The site on this Staphylococcus tail assembly chaperone posed a mixed chemical problem. Its helices and loops placed greasy leucine, valine and methionine side chains among charged groups and exposed backbone, so a binder had to cover the former without leaving the latter short of hydrogen bonds. All structures and binding outcomes here were computed, and none was measured.

Target: MEIKFNGKEYELSFGFKFMNDIDKKLGMEMNQLTMGQGISMLVPNLQEANPVAIGHTILAATSHHKKAPKTDEEISEVLDQVAEEQGYESFAEDVLKELGKRSMTQSLVPKEYRQAKKAAEKK

Starting nanobody: QVQLVESGGGLVQVGGSLRLSCVVSGSFSSLYYLGWYRQAPGKRREMVADIFSSSNIRYAGSVKGRFTISRDNAKKTSYLQMNNVKPEDTGVYYCRLLSIFDYWGQGTQVTVSS

The predicted pose of the binder on its target:
Amino acid sequence: MEIKFNGKEYELSFGFKFMNDIDKKLGMEMNQLTMGQGISMLVPNLQEANPVAIGHTILAATSHHKKAPKTDEEISEVLDQVAEEQGYESFAEDVLKELGKRSMTQSLVPKEYRQAKKAAEKK
Amino acid sequence: QVQLVESGGGLVQVGGSLRLSCVVSGSFSSLYYLGWYRQAPGKRREMVADIFSSSNIRYAGSVKGRFTISRDNAKKTSYLQMNNVKPEDTGVYYCRLLSIFDYWGQGTQVTVSS
């Protein structure tokens, strides 16, 4: 997945840095960064296609890029482009599906967004 | 330019009730998240309760069943109803607005006395 900002495309990363950034914003216990409490709160708001939840996702998922959007105004510009090019509902669904593909986050999304496990679980 | 002003703090007896209010003013993009945090002397600031624009609500385990968070979007106000207060509820209570970025109030003191 990617977003466009200042004429460039930035690939979204849903790794540990993304999880940590979201847990810092929305986690209940600040010292339990690996519990996924922030991600668990992000998911319902993404299911509602909430623009602020999408904005938090973009901010955290591009935070490893030096020139990615970082200000309220810059994120608002990206949100306008997401709404125009794809729509918030479609974009948020793609985010939920990406979380469902990853071992660290798949248990935090509803089953309809999870990828079926195949050969890796069979010997 | 965003200001959060807490009110309603003060002295309350054990087992009593208190209602905190937080009024948000200024230029901000959304009332996406409104939260109440507290800090006792020598301790870290901890989440007490929060409420999202989707009406999802969270409570710290130590206050569940005793405290109730609510919001009035027309008045840009968050409320924390504190019932059956305990000595461990003593501290400075801060309200938090999370739009894209964080905003915090200056805090209001709550002191629970026996």

Numbering runs sequentially along each chain, without an antibody scheme, and all mutations are in the binder. At the start, CDR2 lay against target L26, M41 and N45, while CDR3 reached target H56 and the region around D72.

## Round 1: S53Q

With S53Q in place, predicted binding was stronger than for the starting design. Serine and glutamine at this CDR2 position both hydrogen-bonded to target N50. The longer amide may have reached it more comfortably, but the contacts did not explain the gain. This became the running best.

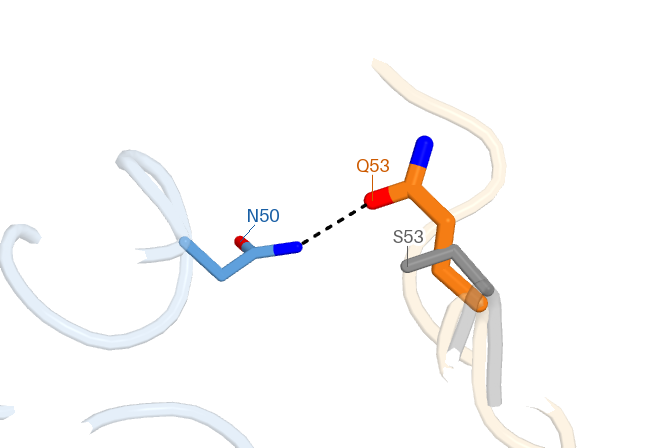
S53Q beside target N50, with the old side chain gray, the new one orange and target residues blue. Throughout, dashed lines are the polar contacts of just the one model drawn; the text counts only contacts that most of the models share.

## Round 2: L98I

Our calculations indicated that L98I strongly disfavored complex formation. L98 in CDR3 had rested against target H56, and the mutant could not be placed reliably on the target. Isoleucine is just as greasy but branches closer to the backbone, which suggested a problem of shape. It was dropped.

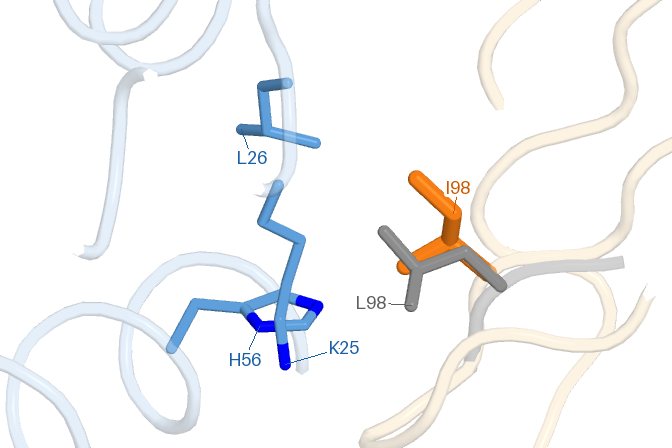
L98I with target K25, L26 and H56.

## Round 3: F28Y, Y33F and L98I

When F28Y, Y33F and L98I were modeled together, the complex was greatly destabilized, and no dependable arrangement emerged. In CDR1, F28 had lacked a consistent target contact and Y33 had only grazed target L26. L98I had already been damaging alone, so this discarded combination said little about the other two.

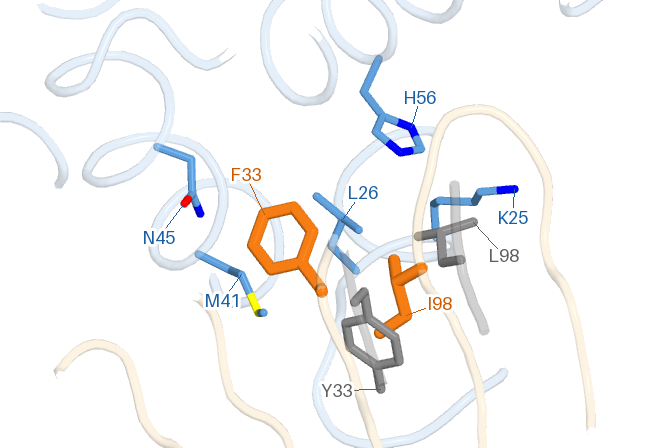
L98I and Y33F with target K25, L26, M41, N45 and H56.

## Round 4: I100T

The predicted consequence of I100T was much weaker binding. I100 in CDR3 had leaned on target V52 and D72, and with threonine the binding geometry became uncertain. Trading hydrocarbon for a hydroxyl plausibly cost nonpolar contact in this setting. The running best stood.

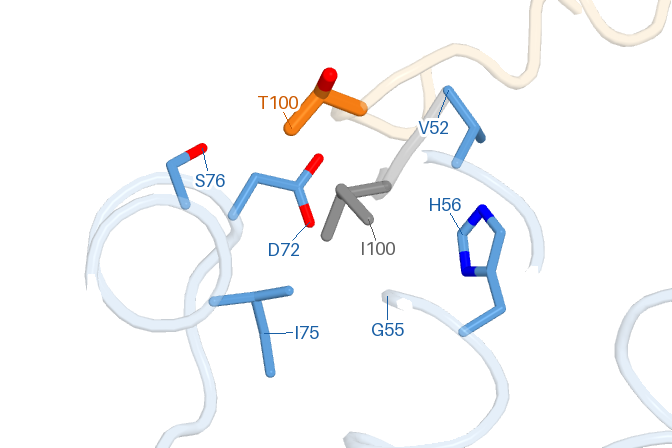
I100T with target V52, H56, D72 and I75.

## Round 5: Y33F, I100T and F101T

Applied to the running best, Y33F, I100T and F101T favored predicted binding, and all three were carried forward. The nanobody shifted on the target. T100 now touched target L59, K70, T71 and I75, and hydrogen-bonded to the backbone of K70 and to both backbone and side chain of D72. F101 had lain against target T71 and D72, whereas T101 merely brushed D72. F33, lacking the hydroxyl, settled onto hydrophobic target L26.

Elsewhere, binder L31 met target P51, and framework R44 and R45 bonded to the backbone of target N31 and M30, respectively. Binder Y32 left target N45 and N50. Since I100T alone had fared badly, threonine apparently needed one or both companions, but no single mutation could take the credit.

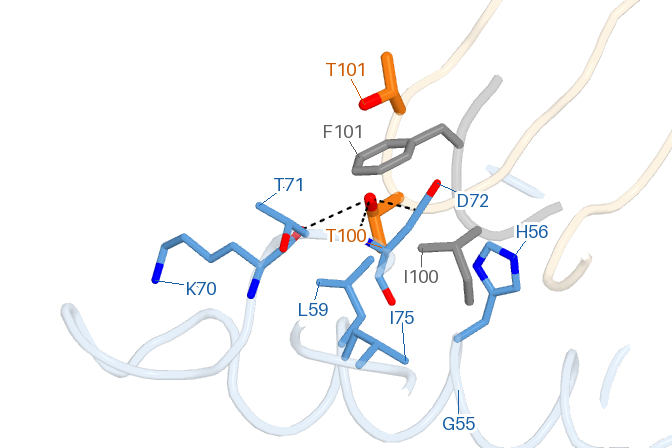
I100T and F101T with target L59, K70, T71, D72 and I75.

## Round 6: L31V, F52I and R58Q

The combination of L31V, F52I and R58Q hurt predicted binding and was set aside. In CDR1, V31 kept target V52 and L79 but lost P51 and S76. In CDR2, I52 gave up target L26 and M41, and Q58 lost arginine's hydrogen bonds to the backbone of target L26 and Q37. Each replacement had less reach, so any could have contributed.

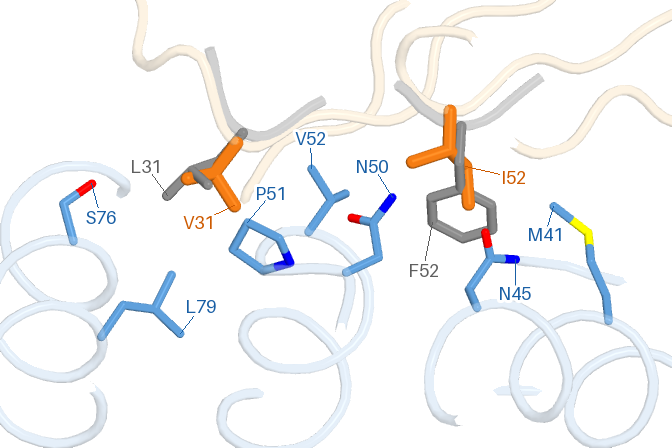
F52I and L31V with target M41, N45, P51, V52, S76 and L79.

## Round 7: S29A, L31N and S99Y

With S29A, L31N and S99Y in place, predicted binding was far weaker than for the running best, which stayed. No trustworthy complex was obtained. S29 in CDR1 had touched target D72, S99 in CDR3 had hydrogen-bonded to it, and L31 had covered a largely nonpolar patch. A polar residue at 31 or a bulky ring at 99 could each have been responsible.

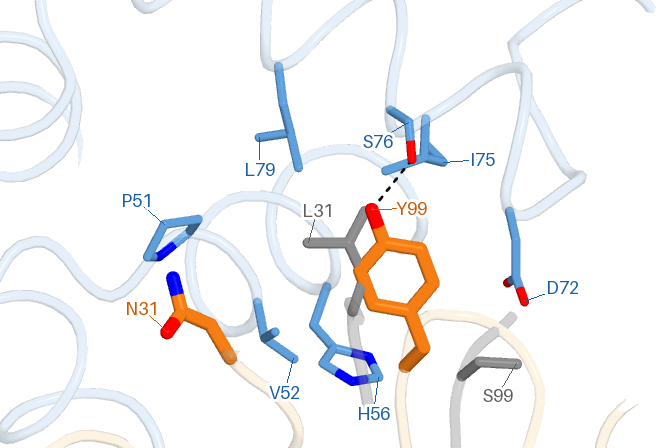
S99Y and L31N with target P51, V52, D72, S76 and L79.

## Round 8: T100G

Our calculations indicated that T100G strongly disfavored the complex, leaving its geometry unresolved. Glycine removed the side chain that had nestled against target L59 and I75 and offered a hydroxyl near D72. It may also have loosened CDR3. Threonine stayed.

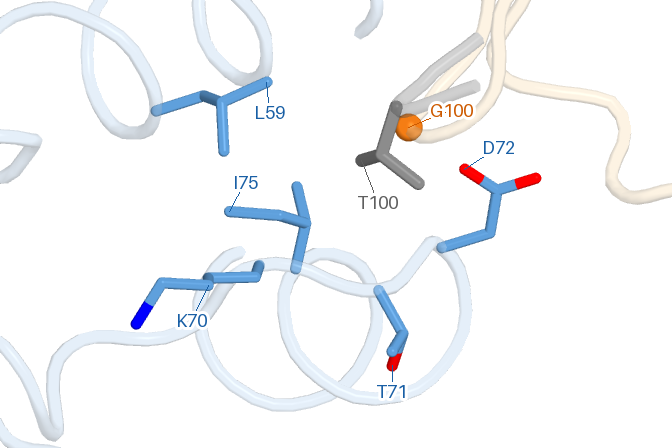
T100G with target L59, K70, T71, D72 and I75.

## Round 9: S29A

When S29A was modeled alone, the complex was essentially unaffected. Alanine touched target D72 as serine had, so the hydroxyl seemed dispensable, although binder R44 lost its bond to target N31. S29A was therefore an unlikely sole cause of the round 7 result. It was not adopted.

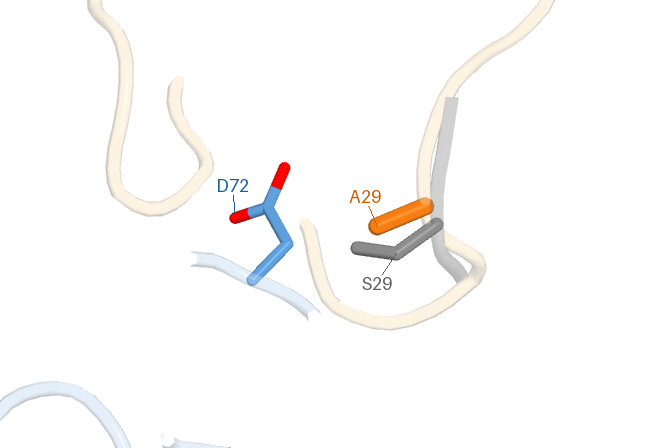
S29A beside target D72.

## Round 10: S29G, S55D and N56V

The predicted consequence of S29G, S55D and N56V was weakened binding, and none was kept. G29 scarcely reached target D72. In CDR2, V56 still touched target N45 but could not reproduce asparagine's hydrogen bonds to N45 and E48. S55 had skimmed target E48, whereas D55 made no lasting contact, perhaps because the acids repelled. These effects could not be separated.

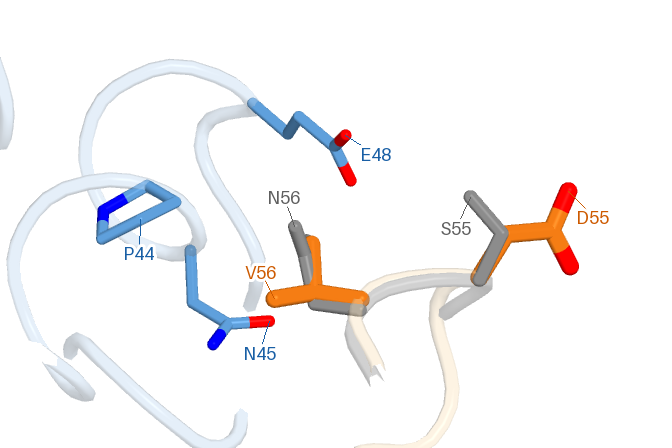
N56V and S55D with target P44, N45 and E48.

## Round 11: S99N

Applied to the running best, S99N disfavored predicted binding and was dropped. Asparagine still hydrogen-bonded to target D72, but neighboring T100 lost its bond to the target K70 backbone and its contact with I75. The larger side chain seemed to keep its own partner at its neighbor's expense.

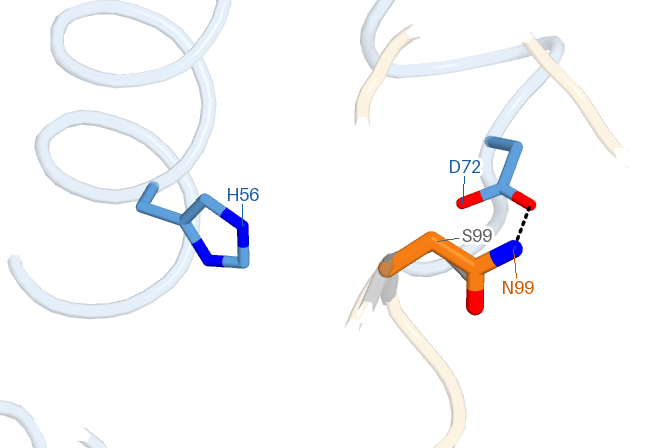
S99N with target H56 and D72.

## Round 12: F28Y

The F28Y change helped predicted binding and entered the running best. Neither ring made a consistent target contact. Binder F52 picked up target A53, while binder R44 lost its bond to target N31. Both shifts had also accompanied the decline in round 10, so the contacts did not explain the gain. An indirect effect on CDR1 was possible.

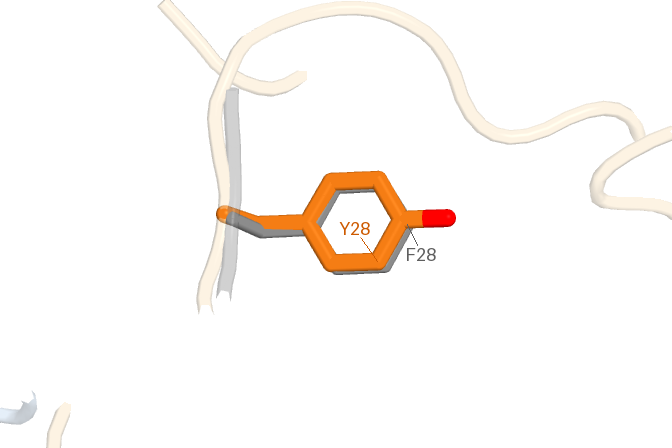
F28Y, with no target residue close enough to be drawn.

## Round 13: T100V

With T100V in place, predicted binding was weaker than for the running best, so threonine stayed. Valine has nearly the same shape, with a methyl replacing the hydroxyl. It lay against target L59, T71, D72 and I75, but of the hydrogen bonds only the one from its own backbone to D72 survived. Binder L98 also lost its backbone bond to target H56. This was the clearest evidence that the hydroxyl mattered in the shifted arrangement.

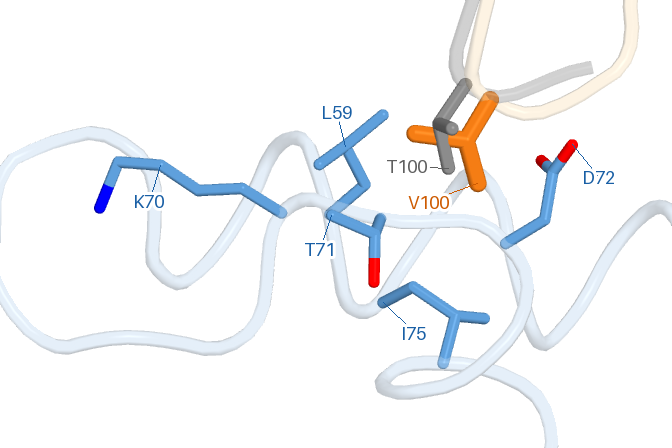
T100V with target L59, K70, T71, D72 and I75.

## Round 14: L98I

Our calculations indicated that L98I strongly disfavored complex formation in this background too. I98 kept leucine's contact with target K25 but lost both the side-chain contact and the backbone hydrogen bond with H56. New contacts from binder L31 and F33 did not compensate, nor did separating binder E46 from like-charged target E29. Branching again seemed the likely problem, and leucine stayed.

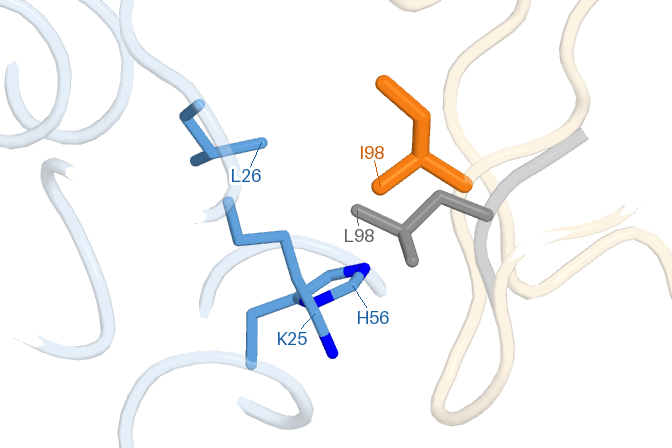
L98I with target K25, L26 and H56.

## Round 15: T100G

When T100G was modeled in the newer background, the complex was again greatly destabilized and could not be positioned with confidence. Valine had done less harm, suggesting that threonine's bulk mattered as well as its hydrogen bonding around target K70 and D72. Glycine was discarded.

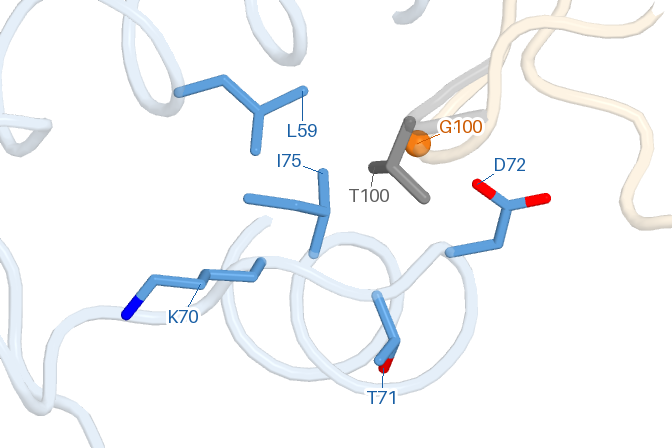
T100G with target L59, K70, T71, D72 and I75.

## Round 16: S99Q

The predicted consequence of S99Q was much weaker binding, and serine stayed. Q99 lost the hydrogen bond to target D72 and instead bonded to target H56 through its backbone. Despite new contacts from binder Y32 and T101, binder S29 left target D72, and binder L31 left target S76 and L79. Extra length at 99 apparently displaced CDR1.

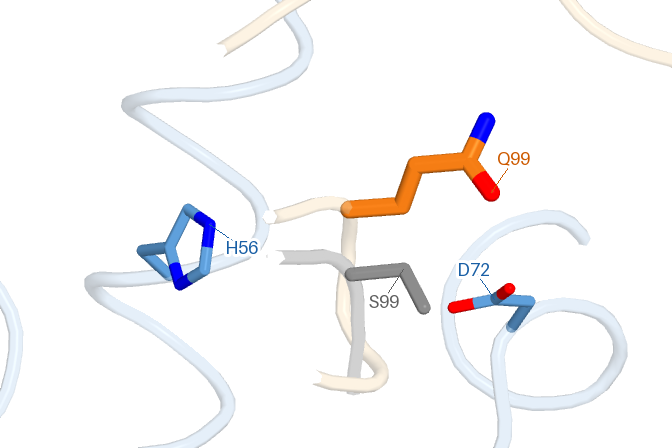
S99Q with target H56 and D72.

## Round 17: L31N, F33L and S99W

Applied to the running best, L31N, F33L and S99W strongly disfavored predicted binding and were not kept. N31 retained only target P51, and L33 hardly reached target L26. W99 spread over target V52, G55, D72, I75 and L79, but serine's bond to D72 vanished, as did the backbone bond from binder L98 to target H56. Tryptophan's broad contact did not offset the combined losses.

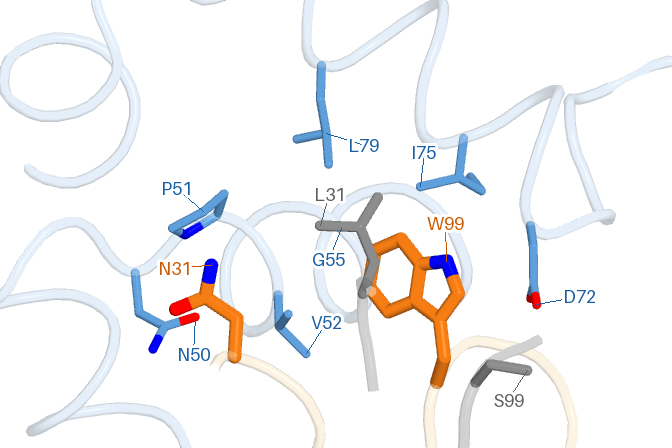
S99W and L31N with target P51, V52, G55, D72, I75 and L79.

## Round 18: Y32W, R58L and Y59M

The combination of Y32W, R58L and Y59M badly hurt predicted binding and was dropped. W32 in CDR1 stayed as marginal to target V52 as tyrosine had been, and M59 in CDR2 lost a faint contact with target M28. L58 still touched target M41 but could not hydrogen-bond to the backbone of L26 and Q37. That was a plausible cause, though binder L31 also slipped off target S76 and L79.

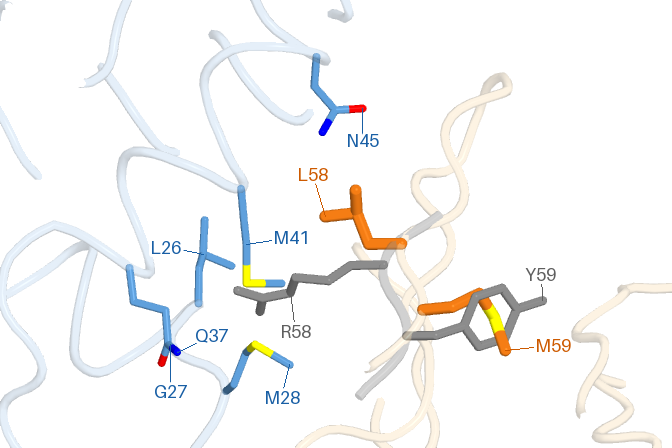
R58L and Y59M with target L26, M28, Q37 and M41.

## Round 19: D50V, F52Y and R58W

With D50V, F52Y and R58W in place, predicted binding was far weaker than for the running best, which stood. Position 50 in CDR2 only grazed target M41 either way. Y52 lost target L26, M41 and A53, perhaps because its hydroxyl suited that nonpolar surface poorly. W58 lay against target M28 and M41 without arginine's backbone bonds. The blame could not be apportioned.

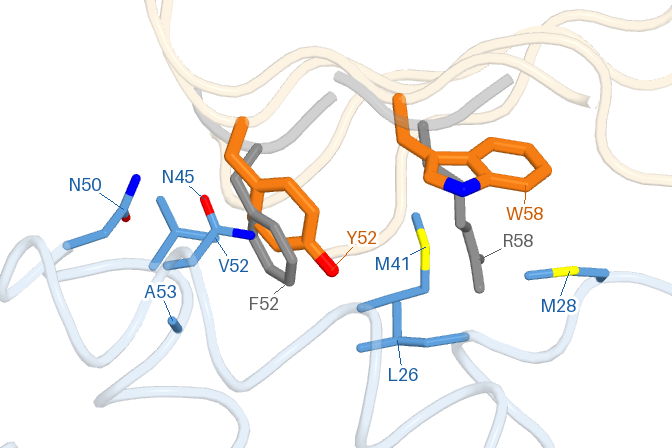
F52Y and R58W with target L26, M28, M41, N45, V52 and A53.

## What the predictions favored

The overall best came from round 12 and carried F28Y, Y33F, S53Q, I100T and F101T. It was predicted to bind far better than the start, with moderate confidence in the modeled interface.

Final nanobody: QVQLVESGGGLVQVGGSLRLSCVVSGSYSSLYFLGWYRQAPGKRREMVADIFQSSNIRYAGSVKGRFTISRDNAKKTSYLQMNNVKPEDTGVYYCRLLSTTDYWGQGTQVTVSS

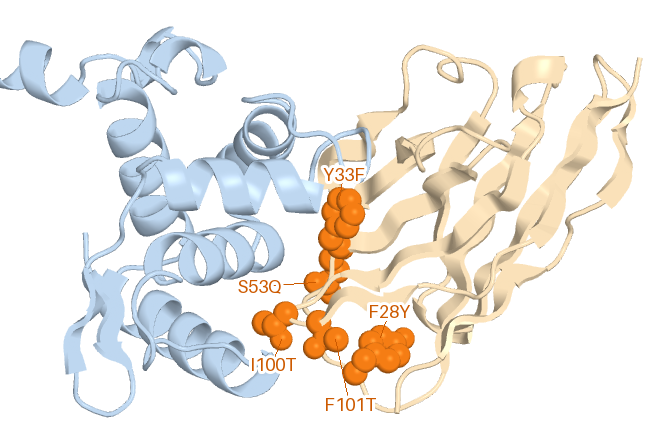
The final complex, with the target pale blue, the binder pale orange and side chains that differ from the start as orange spheres.

The best-supported preferences lay in CDR3. The predictions favored leucine at 98 against target K25 and H56, a small serine at 99 bonding to target D72, and threonine at 100 bonding around target K70 and D72. That threonine paid off only after arriving with F33 and T101. Q53 and Y28 each helped alone, for unclear reasons.

Evidence elsewhere came from combined mutations and was less certain. It favored leucine at 31 over target P51, V52 and L79, and phenylalanines at 33 and 52 against target L26, with F52 also covering M41. On the polar side, it favored asparagine at 56 near target E48 and arginine at 58 reaching the target backbone. Framework Y37, R45, M47 and W104 also held the target's M28–M30 loop, but were never varied.

The changes to avoid, by these predictions, were isoleucine at 98, anything larger than serine at 99, glycine or valine at 100 and, more tentatively, shorter side chains at 31 or giving up arginine's hydrogen bonds at 58.